A tryptophan flanked by leucines marks the largely helical site studied here, on a bacterial MalT-like TPR region domain-containing protein. The binder is a nanobody. All structures and binding outcomes below are computed, and none is measured.

Target: MDGLRKAGTTHHLPRGLLTRAWLRSLENYDEGARADLDEAWEIAERGPMRLHMADIHLYRARLFHGVKPCPWKSPQEDLATAERLINECGYHRRDGELADAKQAILGLKHSA

Starting nanobody: EVQLVESGGGLVRAGGSLRLSCAASLRFFTDDNAIIGWFRQDPGKEREFVAAIAIDDGLTSYPDSVKGRFTISKDNARNAVYLQMNNLKPEDTAVYYCAVFQEGSRSRSELAYWGQGTQVTVSS

Folding the sequences together gives this model.
Amino acid sequence: MDGLRKAGTTHHLPRGLLTRAWLRSLENYDEGARADLDEAWEIAERGPMRLHMADIHLYRARLFHGVKPCPWKSPQEDLATAERLINECGYHRRDGELADAKQAILGLKHSA
Amino acid sequence: EVQLVESGGGLVRAGGSLRLSCAASLRFFTDDNAIIGWFRQDPGKEREFVAAIAIDDGLTSYPDSVKGRFTISKDNARNAVYLQMNNLKPEDTAVYYCAVFQEGSRSRSELAYWGQGTQVTVSS
């Protein structure tokens, strides 16, 4: 499809790795999805790319909340870290996605 | 409301080809970070992943069982996704379902919209 959007995009860019992790999760390839999330984290942490770090925590929580054992500390901790980064960085574009993840994983409703 | 309509199924001999289409009644290809995928199911079994494409960047994924034989593609102008199935085998016989998954969803049923299915039958 849109090759222009993917021109210059590599699996080393954090956004592309998040997308591939999601695809791999849908095909039940959890090891590959985990590896992509870990690589995205290595890149974002070195930046640091704090907005990407928030996105990575959201993806870790959403993609792996039903996977046992959790490859990281916990999906709950991932959500808490993502929320902190979103608020600290003013990255409120993700507020809806955070609320949806909280509902899906924790059973919390969106605040008024 | 999202409606997905599959088409293109039918009866084909082993070694043959079919092209499945999944058309959406509402536009979601331009503003959402979504994945559209194909799953297949035999009676009494769980749905099996067949192919997926990420709408935003066009990235695709396939299980080993169809890799090299099936190709998923998208057409944003028509709000449609296609599955080209080549070198079909009798074990590819199933009902094929199109699904749309919201960003980050892992659940096949929780954050997904499913079509009604199209039958593919591959005779030996």
């Amino acid at each position: 499809m849109d090759g222009l959007r993917k021109a210059g995009t590599t699996h080393h860019l954090p956004r592309g790795l998040l997308t591939r992790a999601w695809l791999r999760s849908l095909e039940n390839y959890d090891e590959g999805a985990r590896a992509d999330l870990d690589e995205a984290w290595e890149i974002a942490e070195r930046g640091p790319m704090r907005l990407h770090m928030a996105d990575i925590h959201l993806y870790r929580a959403r993609l792996f909340h039903g996977v046992k054992p959790c490859p990281w500390k916990s999906p709950q901790e991932d959500l808490a870290t993502a929320e902190r980064l979103i608020n600290e960085c003013g990255y409120h574009r993700r507020d809806g996605e955070l609320a949806d993840a909280k509902q899906a994983i924790l059973g919390l409703k969106h605040s008024a | 409301e999202v409606q997905l309509v599959e088409s293109g199924g039918g009866l084909v001999r082993a070694g043959g080809s079919l092209r499945l289409s999944c058309a959406a009644s509402l536009r979601f290809f331009t503003d959402d970070n979504a994945i559209i995928g194909w799953f297949r199911q035999d009676p009494g079994k769980e749905r099996e992943f067949v192919a997926a494409i990420a709408i935003d960047d066009g990235l695709t994924s396939y299980p080993d069982s169809v890799k090299g034989r099936f190709t998923i593609s998208k057409d944003n102008a028509r709000n449609a996704v296609y599955l080209q199935m080549n070198n079909l085998k009798p074990e590819d016989t199933a009902v094929y379902y199109c699904a749309v998954f919201q960003e980050g969803s892992r659940s096949r049923s929780e954050l997904a919209y499913w079509g009604q299915g199209t039958q593919v039958t591959v005779s030996s």

Numbering runs sequentially along each chain, without an antibody scheme. Edited residues are the binder's, and the residues they touch are the target's. At the start, the binder's CDR1 and CDR2 loops meet the target helix carrying W22, while CDR3 reaches across to Y59 and L63. Each step is compared with the best design so far, and its edits carry forward only if predicted binding improves.

## Step 1

In CDR2, D57 grazes T19, and in CDR3, G104 grazes R62. Does D57E/G104F reduce the binder's predicted hold on the target?

Prediction: No, the hold becomes firmer, and both edits stay. E57 hydrogen-bonds to T19. F104 lies against Y59, R62 and E97, and its backbone hydrogen-bonds to R62. Extra reach and a ring filling the space beside glycine may both help.

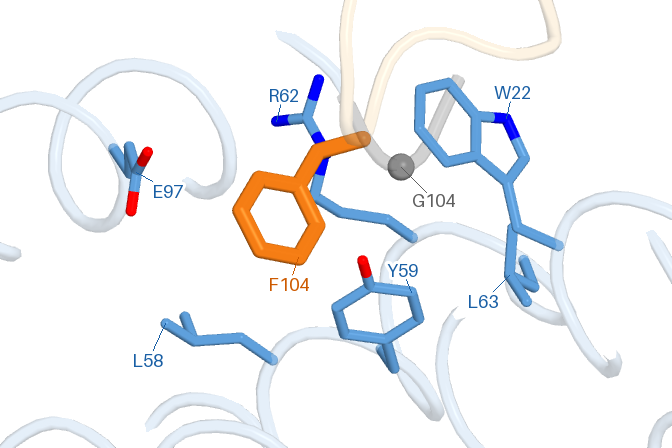
G104F near target W22, Y59, R62 and E97, with the old side chain gray, the new one orange and target residues blue. Only one of the repeated predictions is pictured each time, with dashes for its possible hydrogen bonds; the text follows the consensus of the predictions, so the two can differ.

## Step 2

I35 in CDR1 rests on W22, L23 and L26. In CDR3, E103 touches W22 and hydrogen-bonds to Y59, S107 skims H65, and L111 has no lasting contact. With I35L/E103L/S107Y/L111A, would predicted binding get stronger?

Prediction: Yes, much stronger, and all four edits stay. L35 keeps the same partners, L103 meets E97 and D100, and A111 remains clear of the target. Y107 leans on H65 and hydrogen-bonds to the backbone of L63 and G66. That anchor and the removal of a negative charge near acidic target residues are plausible, unseparated causes.

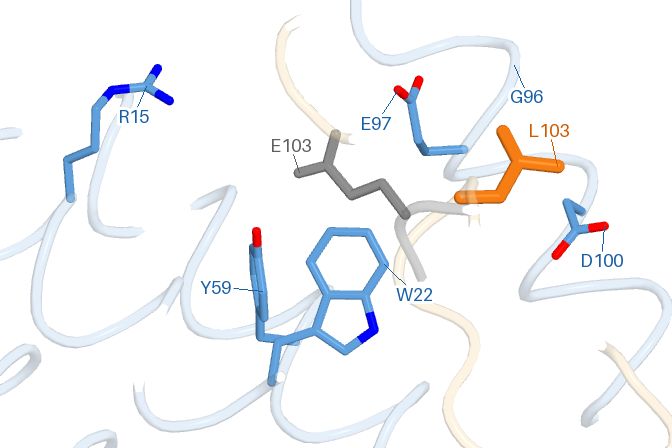
E103L near target W22, Y59, E97 and D100.

## Step 3

L35 covers W22, L23 and L26, Q102 in CDR3 skims W22, L103 meets E97 and D100, and Y107 bonds to the L63 and G66 backbone. Is the L35I/Q102K/L103E/Y107H variant predicted to bind worse?

Prediction: Yes, far worse. The binder moves, and H107 only brushes R62 and H65. I35 and K102 keep their predecessors' partners, while E103 regains its bond to Y59. Losing the tyrosine anchor and restoring the acid are likely costs.

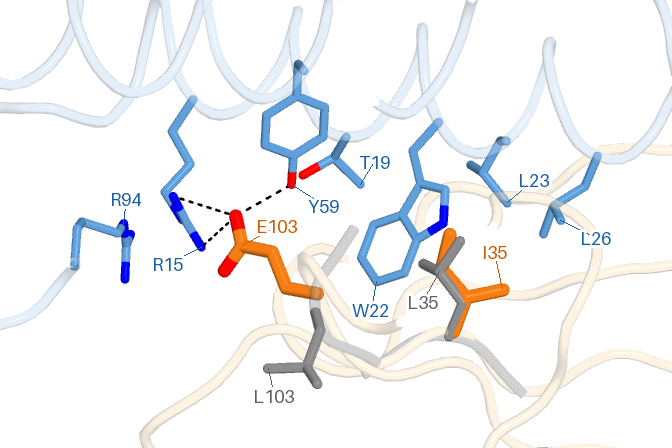
An overlay for L103E and L35I near target W22, L23, L26 and Y59.

## Step 4

In CDR2, A52 grazes L23 and L26, L59 rests on T19, and S61 touches L23 and hydrogen-bonds to E27. Y107 holds the L63 and G66 backbone. How does A52F/L59Q/S61Y/Y107R affect predicted recognition?

Prediction: Recognition suffers badly. No reliable bound arrangement emerges, so contacts cannot explain the result. Two rings replacing small residues may crowd the target helix.

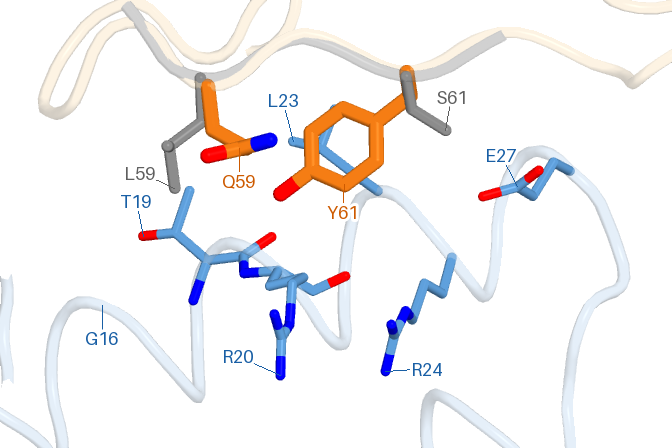
An overlay for S61Y and L59Q near target T19, R20, L23 and E27.

## Step 5

L35 sits on W22, L23 and L26, E57 bonds to T19, and L103 meets E97 and D100. F104 nestles among W22, L58, Y59, R62, R94 and E97. What is the predicted binding verdict on L35I/E57D/L103E/F104G?

Prediction: Unfavorable, with much weaker binding. The binder repositions, I35 loses L26, D57 leaves T19, and G104 mostly vacates the pocket. E103 bonds to Y59 and forms a salt bridge with R94, but sits near the like-charged D55. These new bonds apparently cannot replace the lost packing.

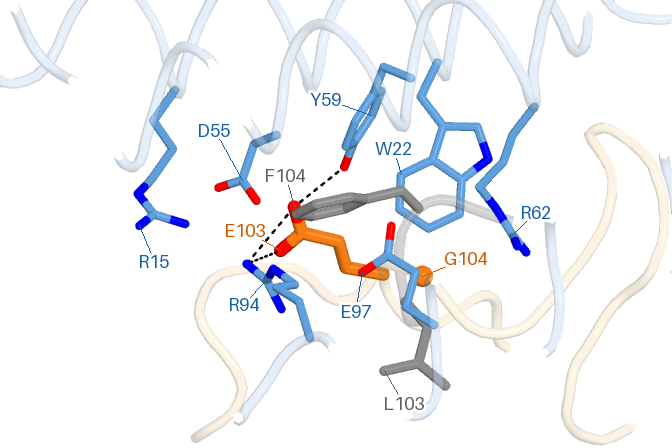
An overlay for L103E and F104G near target D55, Y59, R62 and R94.

## Step 6

N33 in CDR1 touches W22, A52 skims L23 and L26, L59 rests on T19, and E110 in CDR3 forms a salt bridge with R62. What is the expected affinity change for N33I/A52S/L59W/E110D?

Prediction: A large decrease. The complex is too uncertain to read contacts from. A bulky tryptophan might not fit beside T19, and a shorter acid might miss R62.

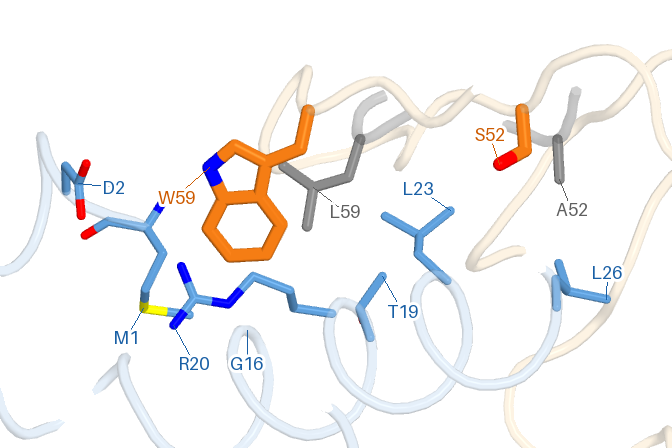
L59W and A52S near target T19, R20, L23 and L26.

## Step 7

L59 touches T19, and the S105 backbone bonds to W22. R106 in CDR3 hydrogen-bonds to N28 and the S25 and L63 backbone, and pairs with D30. Y107 bonds to L63 and G66. Does L59I/S105D/R106K/Y107L loosen the predicted hold?

Prediction: Yes, the hold is greatly reduced. I59 adds L23, but D105 loses the W22 bond, K106 merely rests on L63, and L107 hardly reaches H65. Lysine keeps the charge but probably cannot reproduce the hydrogen bonds of arginine's broad guanidinium group.

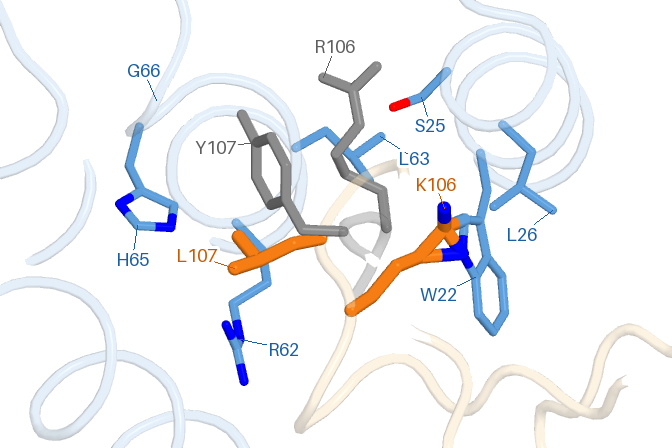
R106K and Y107L near target S25, L63, H65 and G66.

## Step 8

L35 covers W22, L23 and L26, and A54 in CDR2 grazes T19 and L23. S61 bonds to E27, and R108 in CDR3 to the L26 backbone. Would L35Y/A54L/S61G/R108M strengthen predicted binding?

Prediction: No, it would weaken sharply. Y35 and L54 both lie against W22, but Y35 gives up L23 and L26. G61 loses E27, M108 disengages, and the binder's E57 leaves T19. The added bulk may keep these loops from settling onto the helix.

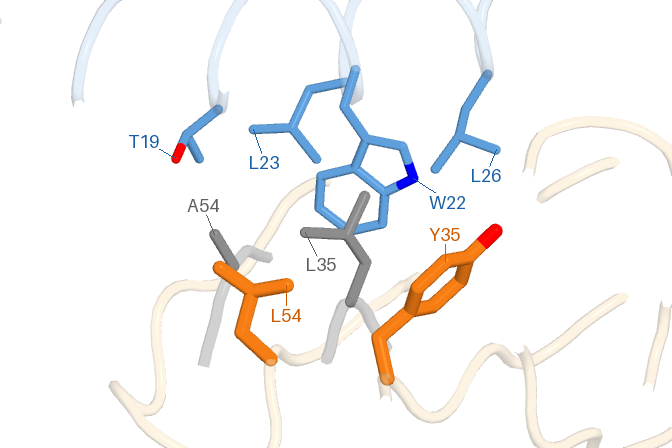
L35Y and A54L near target T19, W22, L23 and L26.

## Step 9

Neither A34 in CDR1 nor D56 in CDR2 makes lasting contact with the target. Is A34Y/D56E expected to bind worse?

Prediction: Yes, much worse. Y34 just brushes W22, and E56 stays clear. The binder's N33 loses W22, while its L103 trades E97 and D100 for W22. These modest changes do not explain so large a drop.

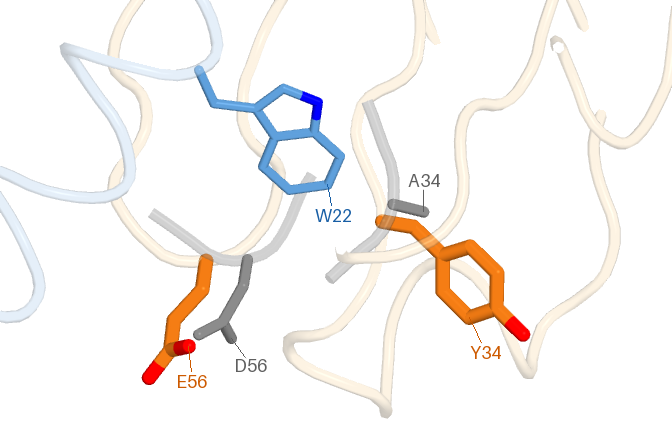
A34Y and D56E, with target W22.

## Step 10

D56 is off the interface, Q102 skims W22, the S105 backbone bonds to W22, and R108 bonds to the L26 backbone. What does D56E/Q102E/S105T/R108I do to predicted recognition?

Prediction: Recognition improves, and all four edits stay. T105 keeps the W22 bond, E102 still skims W22, and E56 and I108 make no lasting contact. The binder's L103 moves onto W22, and its F104 adds D55. The gain may come from loop shape, though contacts leave it unclear. Since D56E is tolerated here, A34Y is the likelier problem in step 9.

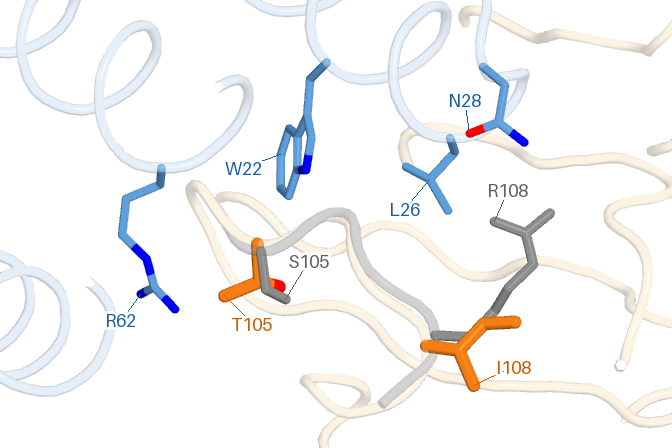
S105T and R108I near target W22, L26, N28 and R62.

## Step 11

N33 grazes W22 and R93, and F101 in CDR3 rests on L26. F104 fills the pocket around Y59 and R62, and R106 links S25, N28, D30 and L63. What is the predicted verdict on N33M/F101K/F104V/R106T?

Prediction: Strongly unfavorable, with weaker binding. The model finds no trustworthy placement for the binder. Removing two rings and the arginine network together probably leaves too little to hold it.

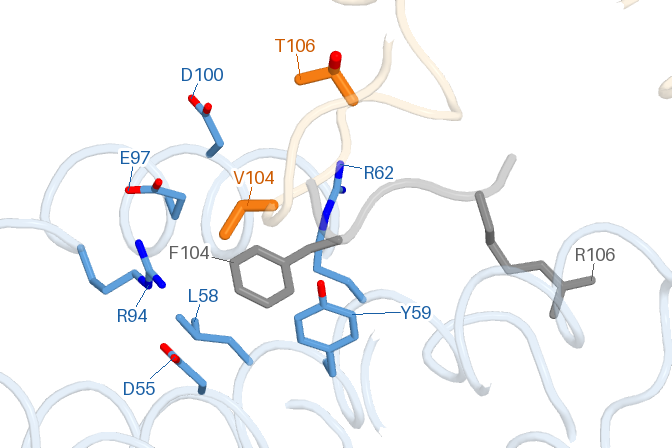
F104V and R106T, with target L58, Y59, R62 and E97.

## Step 12

E57 hydrogen-bonds to T19, while F104 contacts D55, L58, Y59, R62, R94 and E97. What affinity change is expected for E57D/F104G?

Prediction: A decrease. D57 only skims T19, and G104 makes glancing contacts at the pocket. The binder's L35 and F101 also lose L26. This mirrors step 1 and supports the pair of larger residues without separating their contributions.

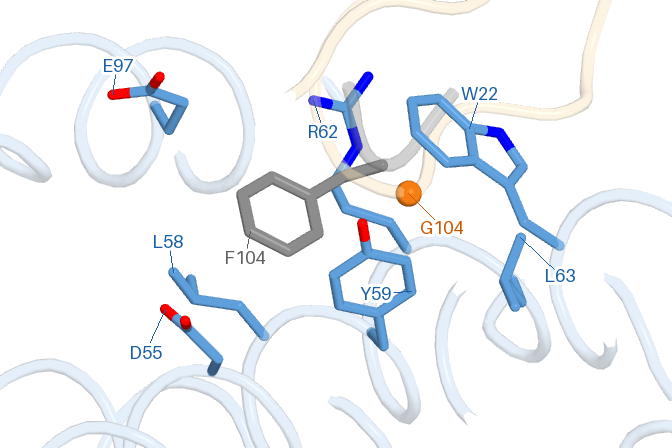
F104G near target D55, L58, Y59, R62 and E97.

## Step 13

L35 covers W22, L23 and L26, E57 bonds to T19, F104 occupies its pocket, and Y107 holds L63 and G66. Does L35I/E57D/F104G/Y107S reduce the predicted hold?

Prediction: Yes, severely. The binder sits differently, I35 loses L26, and G104 and S107 make only faint contacts. D57 does bond to T19 here, so the two missing CDR3 rings seem likelier causes than the shorter acid.

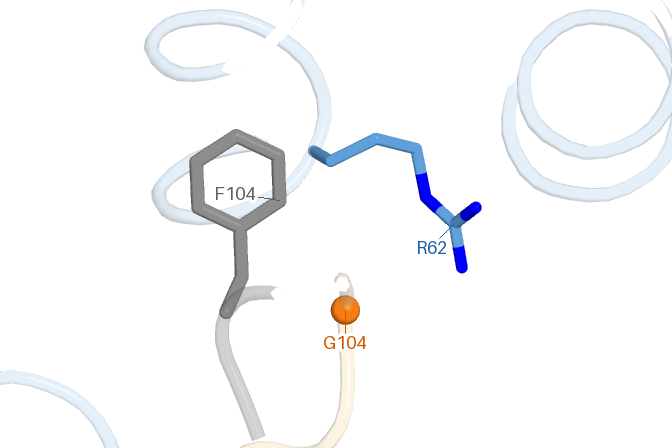
An overlay for F104G beside target R62.

## Step 14

A54 skims T19 and L23, F101 rests on L26, Y107 bonds to L63 and G66, and E110 pairs with R62. With A54I/F101W/Y107F/E110D, would predicted binding get stronger?

Prediction: No, it would become far weaker. In a changed orientation, I54 meets T19, W101 turns to W22, F107 only grazes L26, and D110 loses R62. Phenylalanine lacks tyrosine's hydroxyl, so a ring alone may not secure position 107, though the other edits cloud that inference.

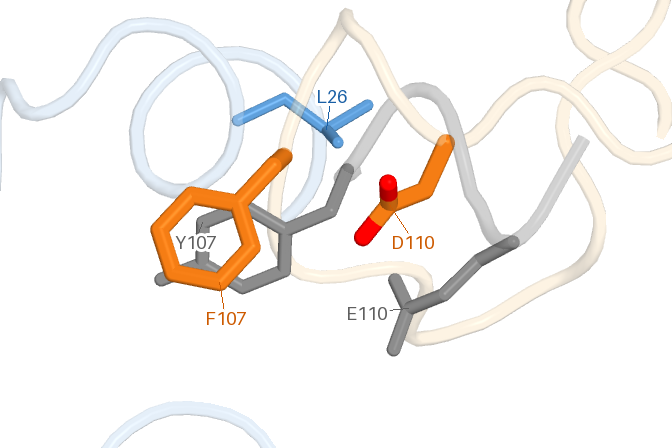
An overlay for Y107F and E110D, with target L26.

## Step 15

D32 in CDR1 has no lasting contact, S61 touches L23 and bonds to E27, F101 lies on L26, and E110 pairs with R62. Is D32G/S61T/F101H/E110P predicted to bind worse?

Prediction: Yes, far worse. The binder shifts, although G32 stays clear and T61 preserves the serine's contacts. H101 leaves L26 and just brushes W22, while P110 loses the salt bridge. Those two losses are the likelier causes, and proline may also distort CDR3.

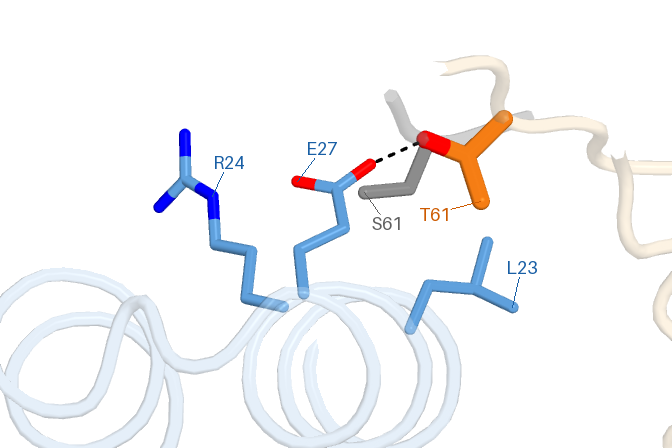
S61T near target L23, R24 and E27.

## Step 16

L59 rests on T19, S61 bonds to E27, L103 lies against W22, and F104 fills the pocket around Y59. How does L59A/S61L/L103F/F104Y affect predicted recognition?

Prediction: Recognition suffers greatly. A59 only skims the helix, and L61 touches R20 and L23 but loses the E27 bond. F103 turns toward G96, E97 and D100. Y104 keeps much of the pocket, yet the binder's Y107 loses its bonds to L63 and G66, suggesting that the larger residues disturb CDR3.

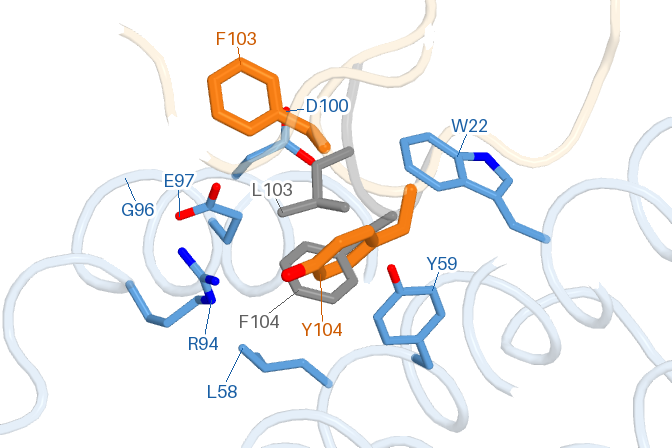
F104Y and L103F near target W22, Y59, E97 and D100.

## Step 17

L35 covers W22, L23 and L26, L59 touches T19, L103 touches W22, and Y107 bonds to L63 and G66. What is the predicted verdict on L35Y/L59A/L103V/Y107L?

Prediction: Unfavorable, with far weaker binding. No dependable complex appears, so there are no contacts to interpret. L35Y and Y107L each featured in an earlier large loss, but always alongside other edits.

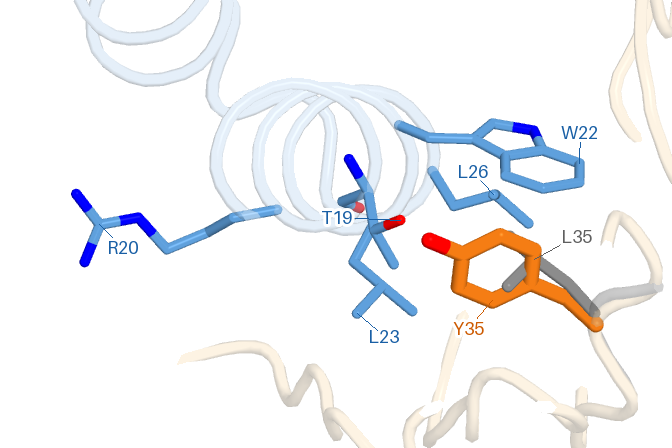
An overlay for L35Y near target W22, L23 and L26.

## Step 18

L103 touches W22, F104 occupies its pocket, the T105 backbone bonds to W22, and Y107 holds L63 and G66. What affinity change is expected for L103I/F104I/T105D/Y107W?

Prediction: A large decrease. The binder resettles, with I103 against D100 and I104 against W22, Y59, R62 and L63. D105 keeps the W22 bond and gains a salt bridge with R62, but W107 only grazes H65. The new charge pair apparently cannot offset a less fully occupied pocket and a lost anchor.

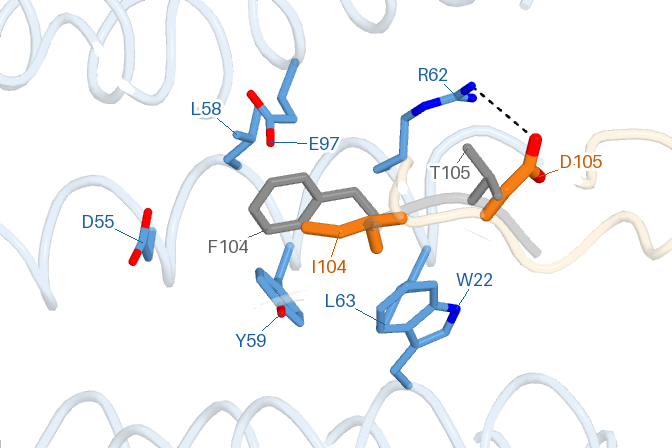
F104I and T105D near target W22, Y59, R62 and L63.

## Step 19

L35 lies across W22, L23 and L26, and F104 contacts D55, L58, Y59, R62, R94 and E97. Does L35I/F104G reduce the predicted hold?

Prediction: Yes, greatly. I35 keeps its partners, but G104 leaves the pocket largely empty, and the binder's L103 loses W22. The missing ring is the likeliest cause. The drop exceeds that in step 12, hinting that leucine suits position 35 better than isoleucine, although the contacts do not show why.

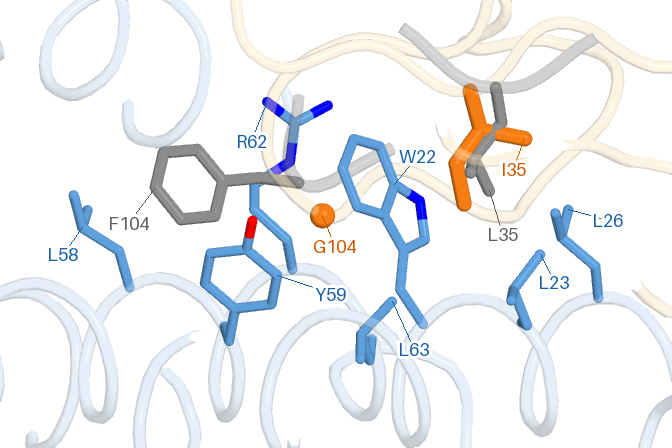
F104G and L35I near target W22, L26, Y59 and R62.

## What this target wants

The best design overall comes from step 10 and is predicted to bind far better than the start. It carries I35L/D56E/D57E/Q102E/E103L/G104F/S105T/S107Y/R108I/L111A.

Final nanobody: EVQLVESGGGLVRAGGSLRLSCAASLRFFTDDNALIGWFRQDPGKEREFVAAIAIEEGLTSYPDSVKGRFTISKDNARNAVYLQMNNLKPEDTAVYYCAVFELFTRYISEAAYWGQGTQVTVSS

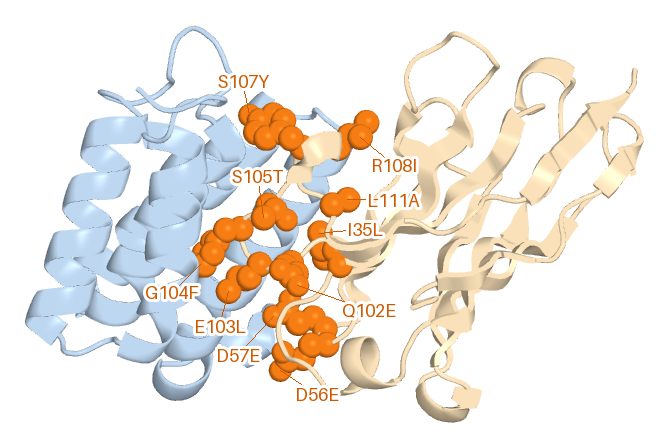
The whole final complex, with the target pale blue, the binder pale orange and side chains that differ from the start as orange spheres.

The predictions favor nonpolar cover over the target's W22, L23 and L26, supplied by the binder's L35, F101, L103 and framework residues F39 and F49. Along the same helix, they favor E57 and L59 against T19 and a small hydroxyl side chain at binder position 61 for E27.

In CDR3, they favor phenylalanine at 104, between the target's L58, Y59 and the long side chains of R62, R94 and E97. The backbone at 105 bonds to W22. Arginine at 106 ties together S25, N28, D30 and L63, tyrosine at 107 reaches the L63 and G66 backbone, and glutamate at 110 pairs with R62.

Every step changes several residues, so individual preferences remain inferences. The predictions argue against emptying the pocket at 104, replacing R106 or Y107, returning an acid to 103, or adding bulk at binder positions 34, 35, 52 and 54.